# Designing a nanobody against a bacterial DUF1905 domain-containing protein

Target, the DUF1905 domain-containing protein: MKEPGINYQFSAKVCHHSSSPEMPGWMLVLLPKKLSFEIRKLFKELEEGWGRMKVIAQIGKSEWRTAIWFDTKQGTYLLPIKAEIRKKEQIVKDQVVNIVIMINI

Starting nanobody, numbered sequentially along its chain: QVQLQESGGGLVQAGGSLRLSCAASGRGFLIFRMGWYRQAPGKERELVATIGILGSTDYADSVRGRFTIARDNAKNTVYLQMNSLNPEDTAVYYCNAEALSDSDDDAYDYWGQGTQVTVSS

Predicted complex (target, then binder):
Amino acid sequence: MKEPGINYQFSAKVCHHSSSPEMPGWMLVLLPKKLSFEIRKLFKELEEGWGRMKVIAQIGKSEWRTAIWFDTKQGTYLLPIKAEIRKKEQIVKDQVVNIVIMINI
Amino acid sequence: QVQLQESGGGLVQAGGSLRLSCAASGRGFLIFRMGWYRQAPGKERELVATIGILGSTDYADSVRGRFTIARDNAKNTVYLQMNSLNPEDTAVYYCNAEALSDSDDDAYDYWGQGTQVTVSS
Repeated sequence: MKEPGINYQFSAKVCHHSSSPEMPGWMLVLLPKKLSFEIRKLFKELEEGWGRMKVIAQIGKSEWRTAIWFDTKQGTYLLPIKAEIRKKEQIVKDQVVNIVIMINI
Repeated sequence: QVQLQESGGGLVQAGGSLRLSCAASGRGFLIFRMGWYRQAPGKERELVATIGILGSTDYADSVRGRFTIARDNAKNTVYLQMNSLNPEDTAVYYCNAEALSDSDDDAYDYWGQGTQVTVSS
């Protein structure tokens, strides 16, 4: 990570989502509620659409560009983990993973 | 790429109802949020309603209680049930999707072509 930004580290359980054939291999994590509110308080002006925010995510040795989406019912951001990352880092459903996200200013 | 096709617009009397549909097509996408915007002549496009991948919904104040958004994830289709329509609801309604591609690292907004809704007094 060589661009300026603010890093957040957290652990979250990986949940399987989507039974659609058009979305194979995606899994989701929910950011902790307290962290989600802090991020939203500080960076709400960076949100696009309905609560989408660009981030750089890191799990293990893998780092990739993605986004988090605020879900008003859960009161948390959602972070998708695509199949490529899941395979590289040997991530399975219900595993707790340590995640770093960077939010560029 | 995600392509969005709206349908269900038309002319309706005040107090009436319409149901809009938006079908998303494309392969290799995770569609996180779908929703509806509208634009009346001479006005800016405004947000109407959205629904997230986990079913969370949000509505503009002007339509809350009258409009209902629903999503069928198996069909990648979103519906907008519009009840108690009034002339101020007259606009072109656009479907929007926020999606991630499995071959691209970025999230994108996709837009439909729009469908006209006209509410006569």

All structures and changes in binding described here come from computation, not experiment.

## The binder's three CDR loops

Step 1 changes binder phenylalanine 32 to glycine, isoleucine 53 to methionine and serine 101 to tyrosine. The modelled interaction gets much weaker, and no reliable pose emerges. Glycine cannot replace the ring that lay against target Leu28, Trp69, Leu78 and Pro80, and it may also loosen CDR1.

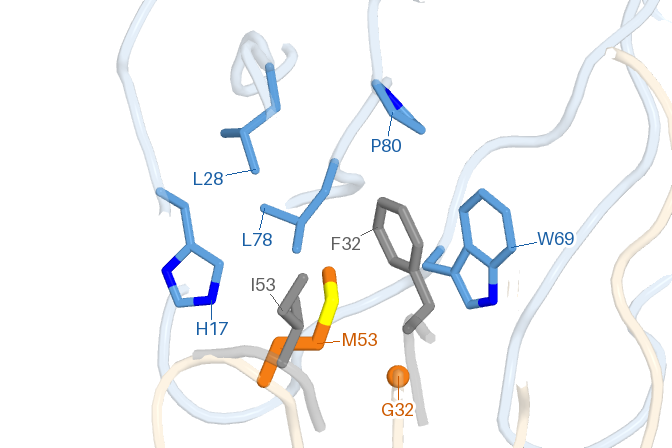
Binder Ile53 to Met and Phe32 to Gly (old side chains gray, new orange) near target His17, Leu28 and Trp69 (blue). These views use one predicted model apiece and draw its polar contacts as dashes; some don't hold up in repeat predictions, and the text doesn't count them.

Step 2, again from the starting design, changes serine 56 to isoleucine, serine 101 to threonine and aspartate 109 to tyrosine. This is expected to reduce affinity sharply. The pose is uncertain, but the edits remove polar groups with partners: Ser56 hydrogen-bonded to target Asp71, Thr72 and Lys73, and Asp109 formed a salt bridge with target Arg52.

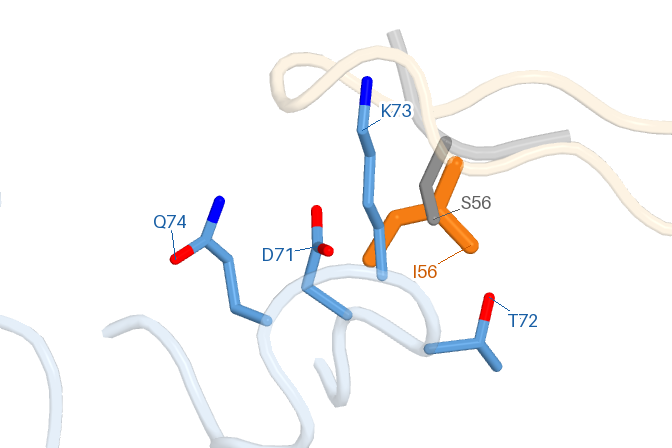
Binder Ser56 to Ile, overlaid on the earlier pose, near target Asp71, Thr72 and Lys73.

Step 3 changes phenylalanine 32 to isoleucine and aspartate 102 to glutamate. The pair is expected to enhance affinity and becomes the running best. Ile32 keeps only target Trp69 of the ring's partners. Where Asp102 grazed the surface, the longer Glu102 rests against target Trp26, Lys82 and Ala83 and hydrogen-bonds to the Ala83 backbone. That reach may outweigh the lost contacts, though neither edit is tested alone.

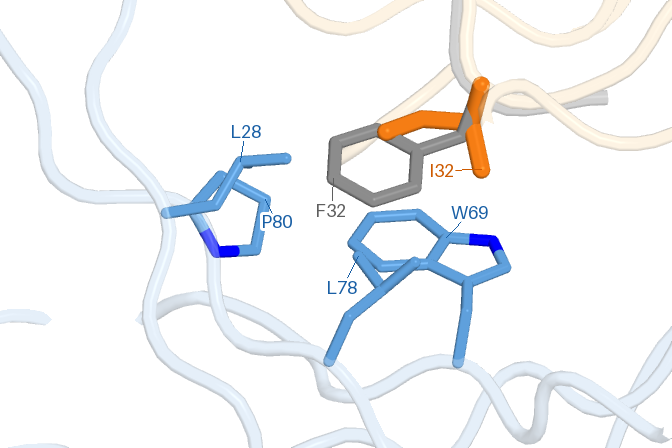
Binder Phe32 to Ile near target Leu28, Trp69, Leu78 and Pro80.

## Around target Trp50 and Trp69

Step 4 changes arginine 33 to tryptophan, aspartate 58 to lysine and glutamate 98 to valine. The modelled interaction gets stronger, and all three are kept. Trp33 lies against target Trp50, as arginine did, and adds a hydrogen bond to its backbone. Val98 gives up a salt bridge to target Arg52 but packs against Trp50 and Trp69. Position 58 has no stable contact before or after. Nonpolar side chains plausibly suit these target rings better than charged ones.

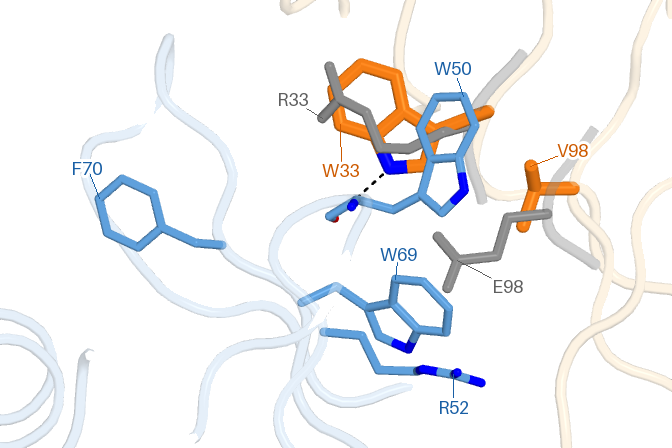
Binder Glu98 to Val and Arg33 to Trp near target Trp50, Arg52 and Trp69.

## Around target Trp26

Step 5 changes glycine 28 to tyrosine, glutamate 102 to tyrosine and aspartate 105 to methionine, which is expected to hurt greatly. All three find packing partners, including target Pro24 and Trp26. However, position 102 loses its hydrogen bonds to target Ala83 and Glu84, position 105 leaves target Arg65, and CDR1 leaves target Ser18 and Ser19. The new packing apparently cannot compensate.

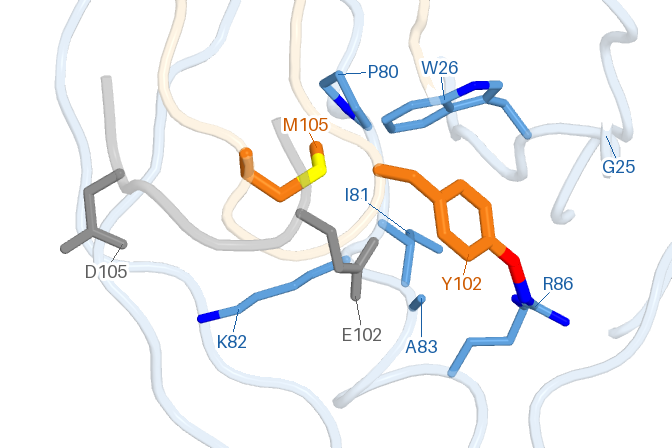
Binder Glu102 to Tyr and Asp105 to Met near target Trp26, Lys82 and Ala83.

Step 6 changes phenylalanine 29 to valine and leucine 30 to tyrosine. The modelled interaction gets far weaker, with no dependable pose. Phe29 only brushed the target, whereas binder Leu30 sat against target Ser18, Trp26 and Pro80, where tyrosine may be too bulky.

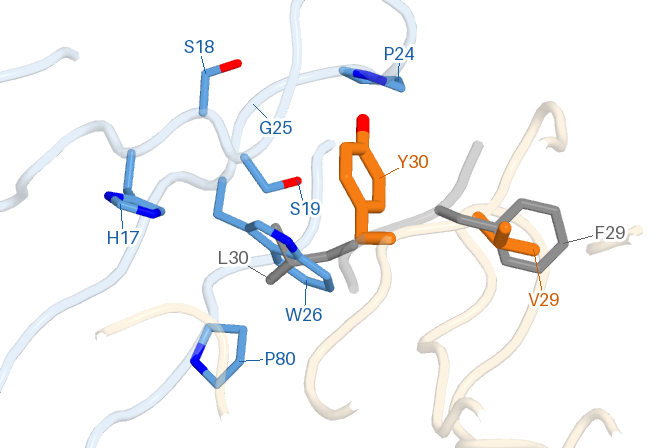
Binder Leu30 to Tyr and Phe29 to Val near target Ser18, Trp26 and Pro80.

## CDR2 and CDR3

Step 7 changes serine 56 to isoleucine and aspartate 109 to tyrosine. A large reduction in affinity is expected, and the pose is unresolved, as in step 2. Since Asp109 now only skims target Trp50, the likelier cause is losing the serine hydroxyl beside target Asp71, Thr72 and Lys73.

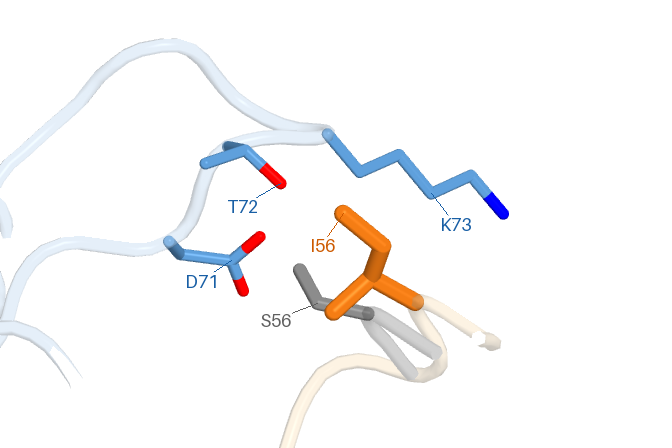
Binder Ser56 to Ile near target Asp71, Thr72 and Lys73.

Step 8 changes threonine 50 to methionine and leucine 100 to isoleucine. These edits are expected to help and join the running best. Both positions keep their partners: target Trp50 for binder Met50, and target Trp26, Trp69 and Pro80 for Ile100. Elsewhere, binder Lys58 gains contact with target Trp50, and binder Asn73 with target His17. A closer nonpolar fit may be responsible.

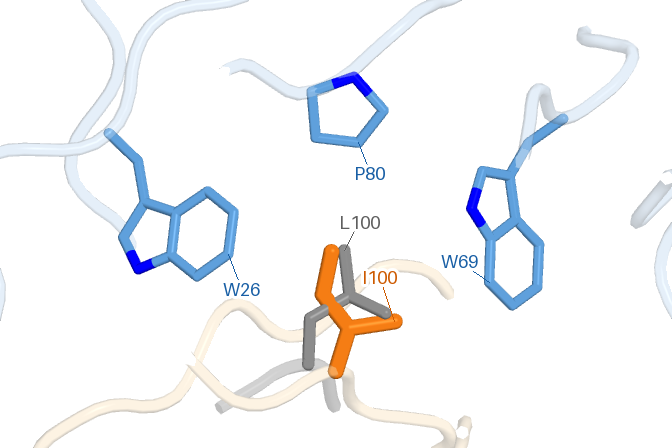
Binder Leu100 to Ile near target Trp26, Trp69 and Pro80.

Step 9 changes isoleucine 53 to arginine and alanine 107 to glutamine, and the modelled interaction gets much weaker. Gln107 retains alanine's contacts with target Arg52 and Trp69, but Arg53 loses the packing against target His17 and hardly touches anything else. A long, charged side chain seems poorly suited there.

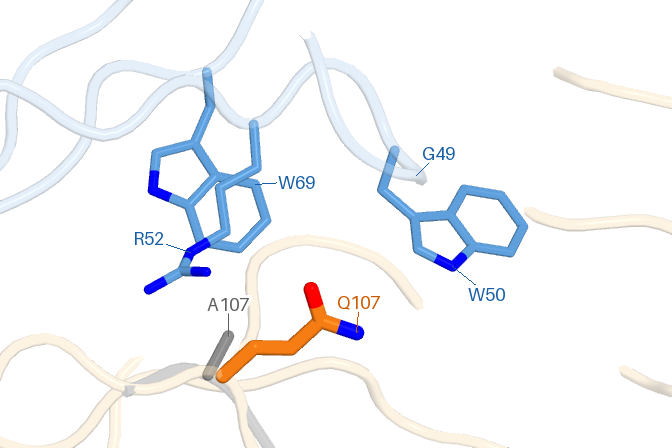
Binder Ala107 to Gln near target Trp50, Arg52 and Trp69.

## CDR1 and the target's tryptophans

Step 10 changes leucine 30 to lysine and tryptophan 33 to aspartate. This is expected to hurt severely, and no trustworthy pose results. Charges replace side chains that covered target Trp26, Pro80, Trp50 and Trp69. Burying a charge means stripping away its water, a cost these surfaces probably cannot repay.

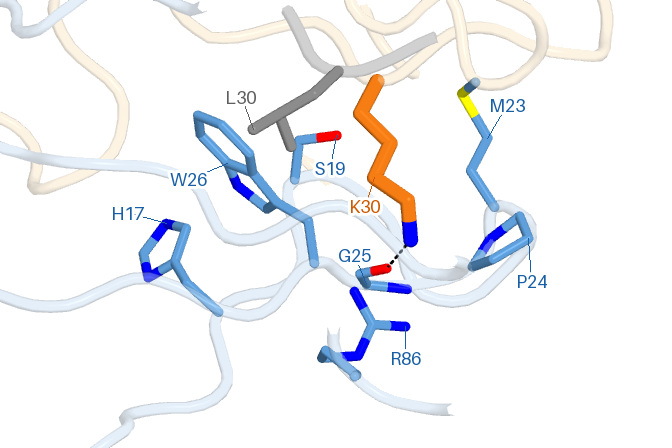
Binder Leu30 to Lys near target His17, Met23 and Trp26.

Step 11 changes phenylalanine 29 to threonine and glutamate 102 to aspartate. Predicted affinity is about unchanged, so the running best stays. The Thr29 backbone gains a hydrogen bond to target Trp26, while Asp102 moves onto that residue and loses target Lys82, Ala83 and Glu84. Either the effects offset each other or glutamate's contacts matter little.

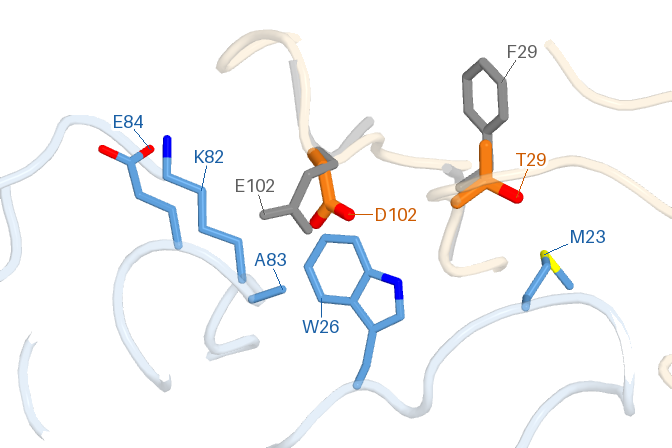
Binder Glu102 to Asp and Phe29 to Thr near target Trp26, Lys82, Ala83 and Glu84.

Step 12 changes tryptophan 33 to valine and isoleucine 100 to phenylalanine, which is expected to reduce affinity greatly. The smaller Val33 no longer reaches target Trp69, and Phe100 loses target Pro80. Binder Ser56 also loses hydrogen bonds, suggesting that a poor fit here disturbs CDR2.

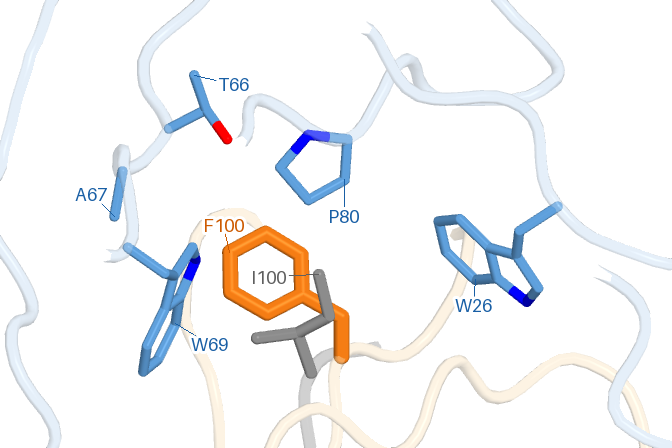
Binder Ile100 to Phe near target Trp26, Trp69 and Pro80.

## Target His17 and the Thr72 loop

Step 13 changes glycine 26 to arginine and isoleucine 53 to tyrosine. The modelled interaction gets weaker. Binder Arg26 finds no lasting partner. Tyr53 exchanges target His17 for Leu28 and a hydrogen bond to the Ser18 backbone, apparently an unfavorable trade.

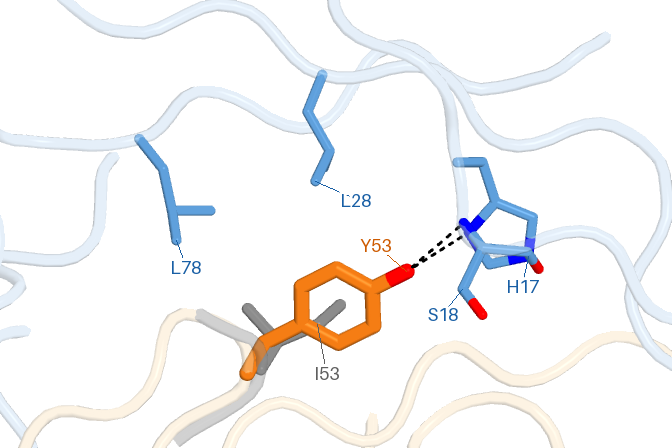
Binder Ile53 to Tyr near target His17, Ser18 and Leu28.

Step 14 changes serine 56 to arginine and isoleucine 100 to valine. Together they are expected to hurt badly. Arg56 still bonds to target Thr72 but loses Asp71 and Lys73, while the shorter Val100 falls short of target Pro80. Either loss could contribute.

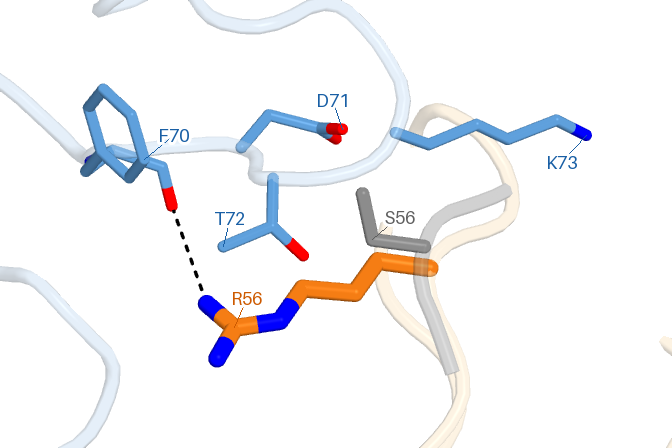
Binder Ser56 to Arg near target Asp71, Thr72 and Lys73.

## The target's strands

Step 15 changes glycine 28 to isoleucine and isoleucine 32 to phenylalanine, and is expected to reduce affinity. Binder Ile28 settles against target Met23, and Phe32 regains target Leu28, Leu78 and Pro80. Yet binder Leu30, Leu54 and Ser56 each lose a contact, so the added bulk may displace its neighbors.

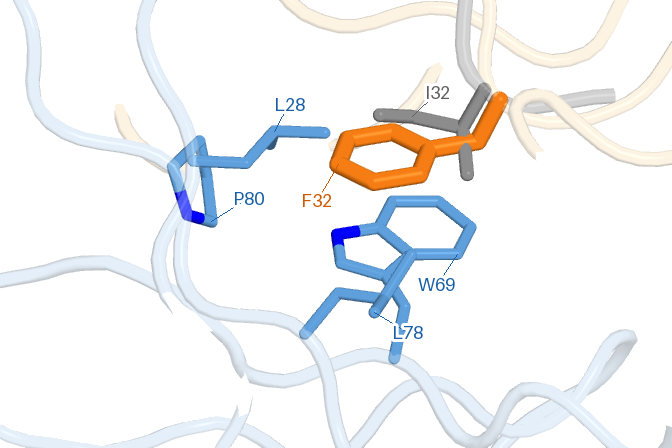
Binder Ile32 to Phe near target Leu28, Trp69, Leu78 and Pro80.

Step 16 changes phenylalanine 29 to tyrosine and alanine 107 to serine. The modelled interaction holds roughly steady, and neither edit is kept. Position 29 remains peripheral, and Ser107 meets target Arg52 and Trp69 as alanine did. Neither added hydroxyl finds a hydrogen-bond partner on the target.

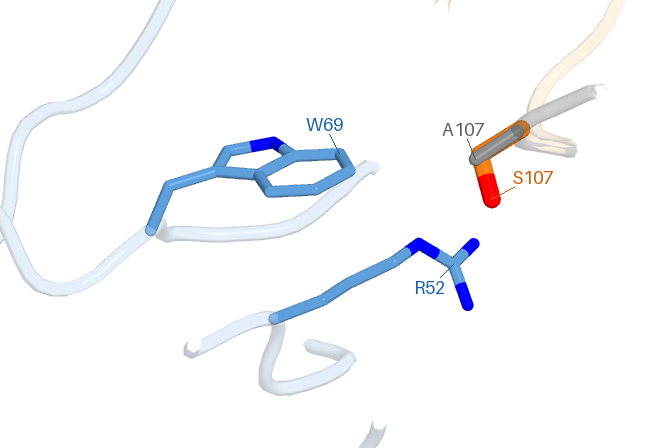
Binder Ala107 to Ser near target Arg52 and Trp69.

Step 17 changes isoleucine 53 to valine, leucine 54 to methionine and aspartate 105 to glutamate. The combination is expected to hurt. Val53 keeps target His17, but Met54 loses target Leu78, and the backbone at 105 no longer bonds to target Arg52. Even conservative edits seem able to upset the fit.

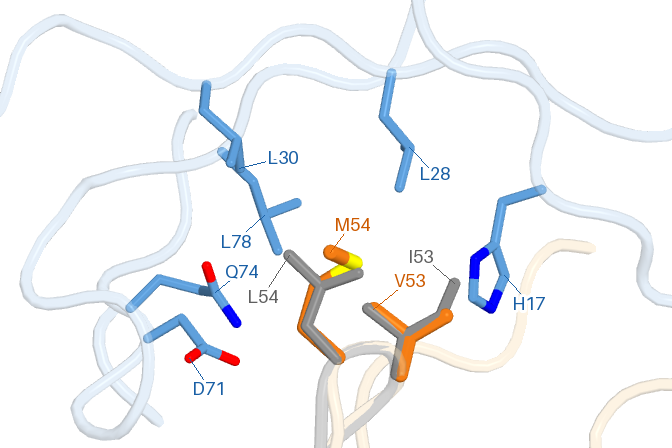
Binder Leu54 to Met and Ile53 to Val near target His17, Asp71, Gln74 and Leu78.

## Target Trp50 and the binder's CDR2

Step 18 changes tryptophan 33 to proline, methionine 50 to threonine and glutamate 102 to aspartate. The modelled interaction gets far weaker. Pro33 and Thr50 still touch target Trp50, but proline, which has no hydrogen-bond donor, loses the bond to its backbone. Asp102 loses target Lys82 and Glu84, and binder Ser56 sheds hydrogen bonds. Since Asp102 is tolerated in step 11 and Thr50 served in earlier designs, proline is the main suspect.

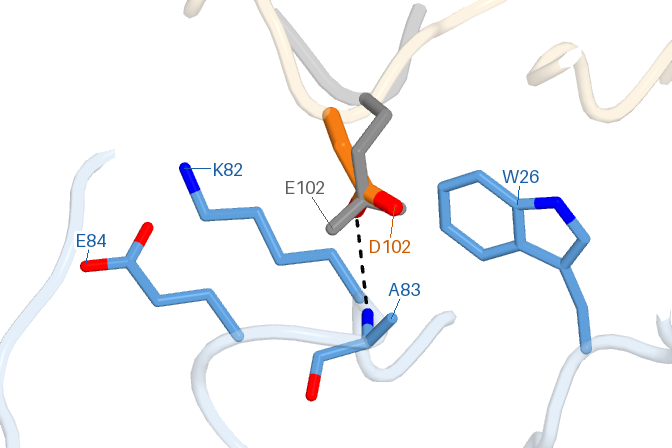
Binder Glu102 to Asp near target Trp26, Lys82, Ala83 and Glu84.

Step 19 changes tryptophan 33 to tyrosine and serine 56 to arginine, which is expected to reduce affinity steeply. Tyr33 stays against target Trp50 but loses both the backbone hydrogen bond and target Trp69. Arg56 again holds only target Thr72. Because that edit also appears in step 14, tyrosine's share of the loss is unclear.

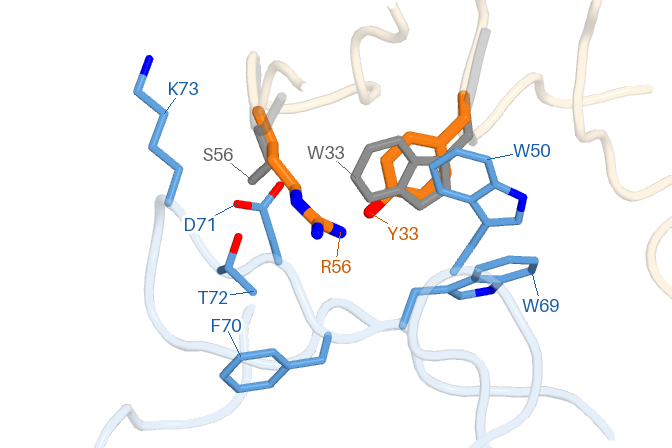
Binder Ser56 to Arg and Trp33 to Tyr near target Trp50, Trp69, Asp71 and Thr72.

## The whole interface

The best design comes from step 8, with a modelled interaction much stronger than the start's and a confidently predicted interface. It carries Ile32, Trp33, Met50, Lys58, Val98, Ile100 and Glu102.

Final sequence: QVQLQESGGGLVQAGGSLRLSCAASGRGFLIIWMGWYRQAPGKERELVAMIGILGSTKYADSVRGRFTIARDNAKNTVYLQMNSLNPEDTAVYYCNAVAISESDDDAYDYWGQGTQVTVSS

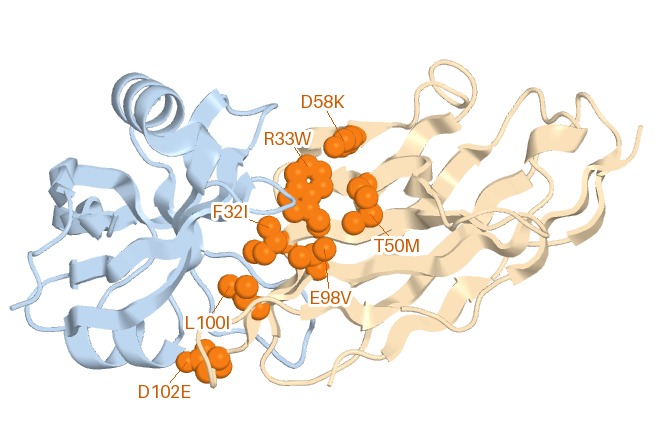
The final complex, with the target pale blue, the binder pale orange and the changed side chains as orange spheres.

The predictions favor nonpolar cover for the target's tryptophans. Binder Trp33 and Val98 span target Trp50 and Trp69, supported by Met50 and Ile32, while binder Leu30 and Ile100 cover target Trp26 and Pro80. Position 33 appears to want a large ring that can donate a hydrogen bond, and the others aliphatic side chains. Binder Ile53 and Leu54 likewise suit target His17 and Leu78.

Among polar residues, the predictions favor a small hydroxyl at binder position 56, facing target Asp71, Thr72 and Lys73, and less firmly a glutamate at 102 reaching the backbone of target Ala83 and Glu84. Binder positions 29 and 107 seem to tolerate modest edits. Although each was tested alongside other edits, the choices to avoid appear to be charge at 30, 33 or 53, smaller residues at 33, glycine at 32, aromatic bulk at 30, 32, 53 or 100, and large side chains at 56.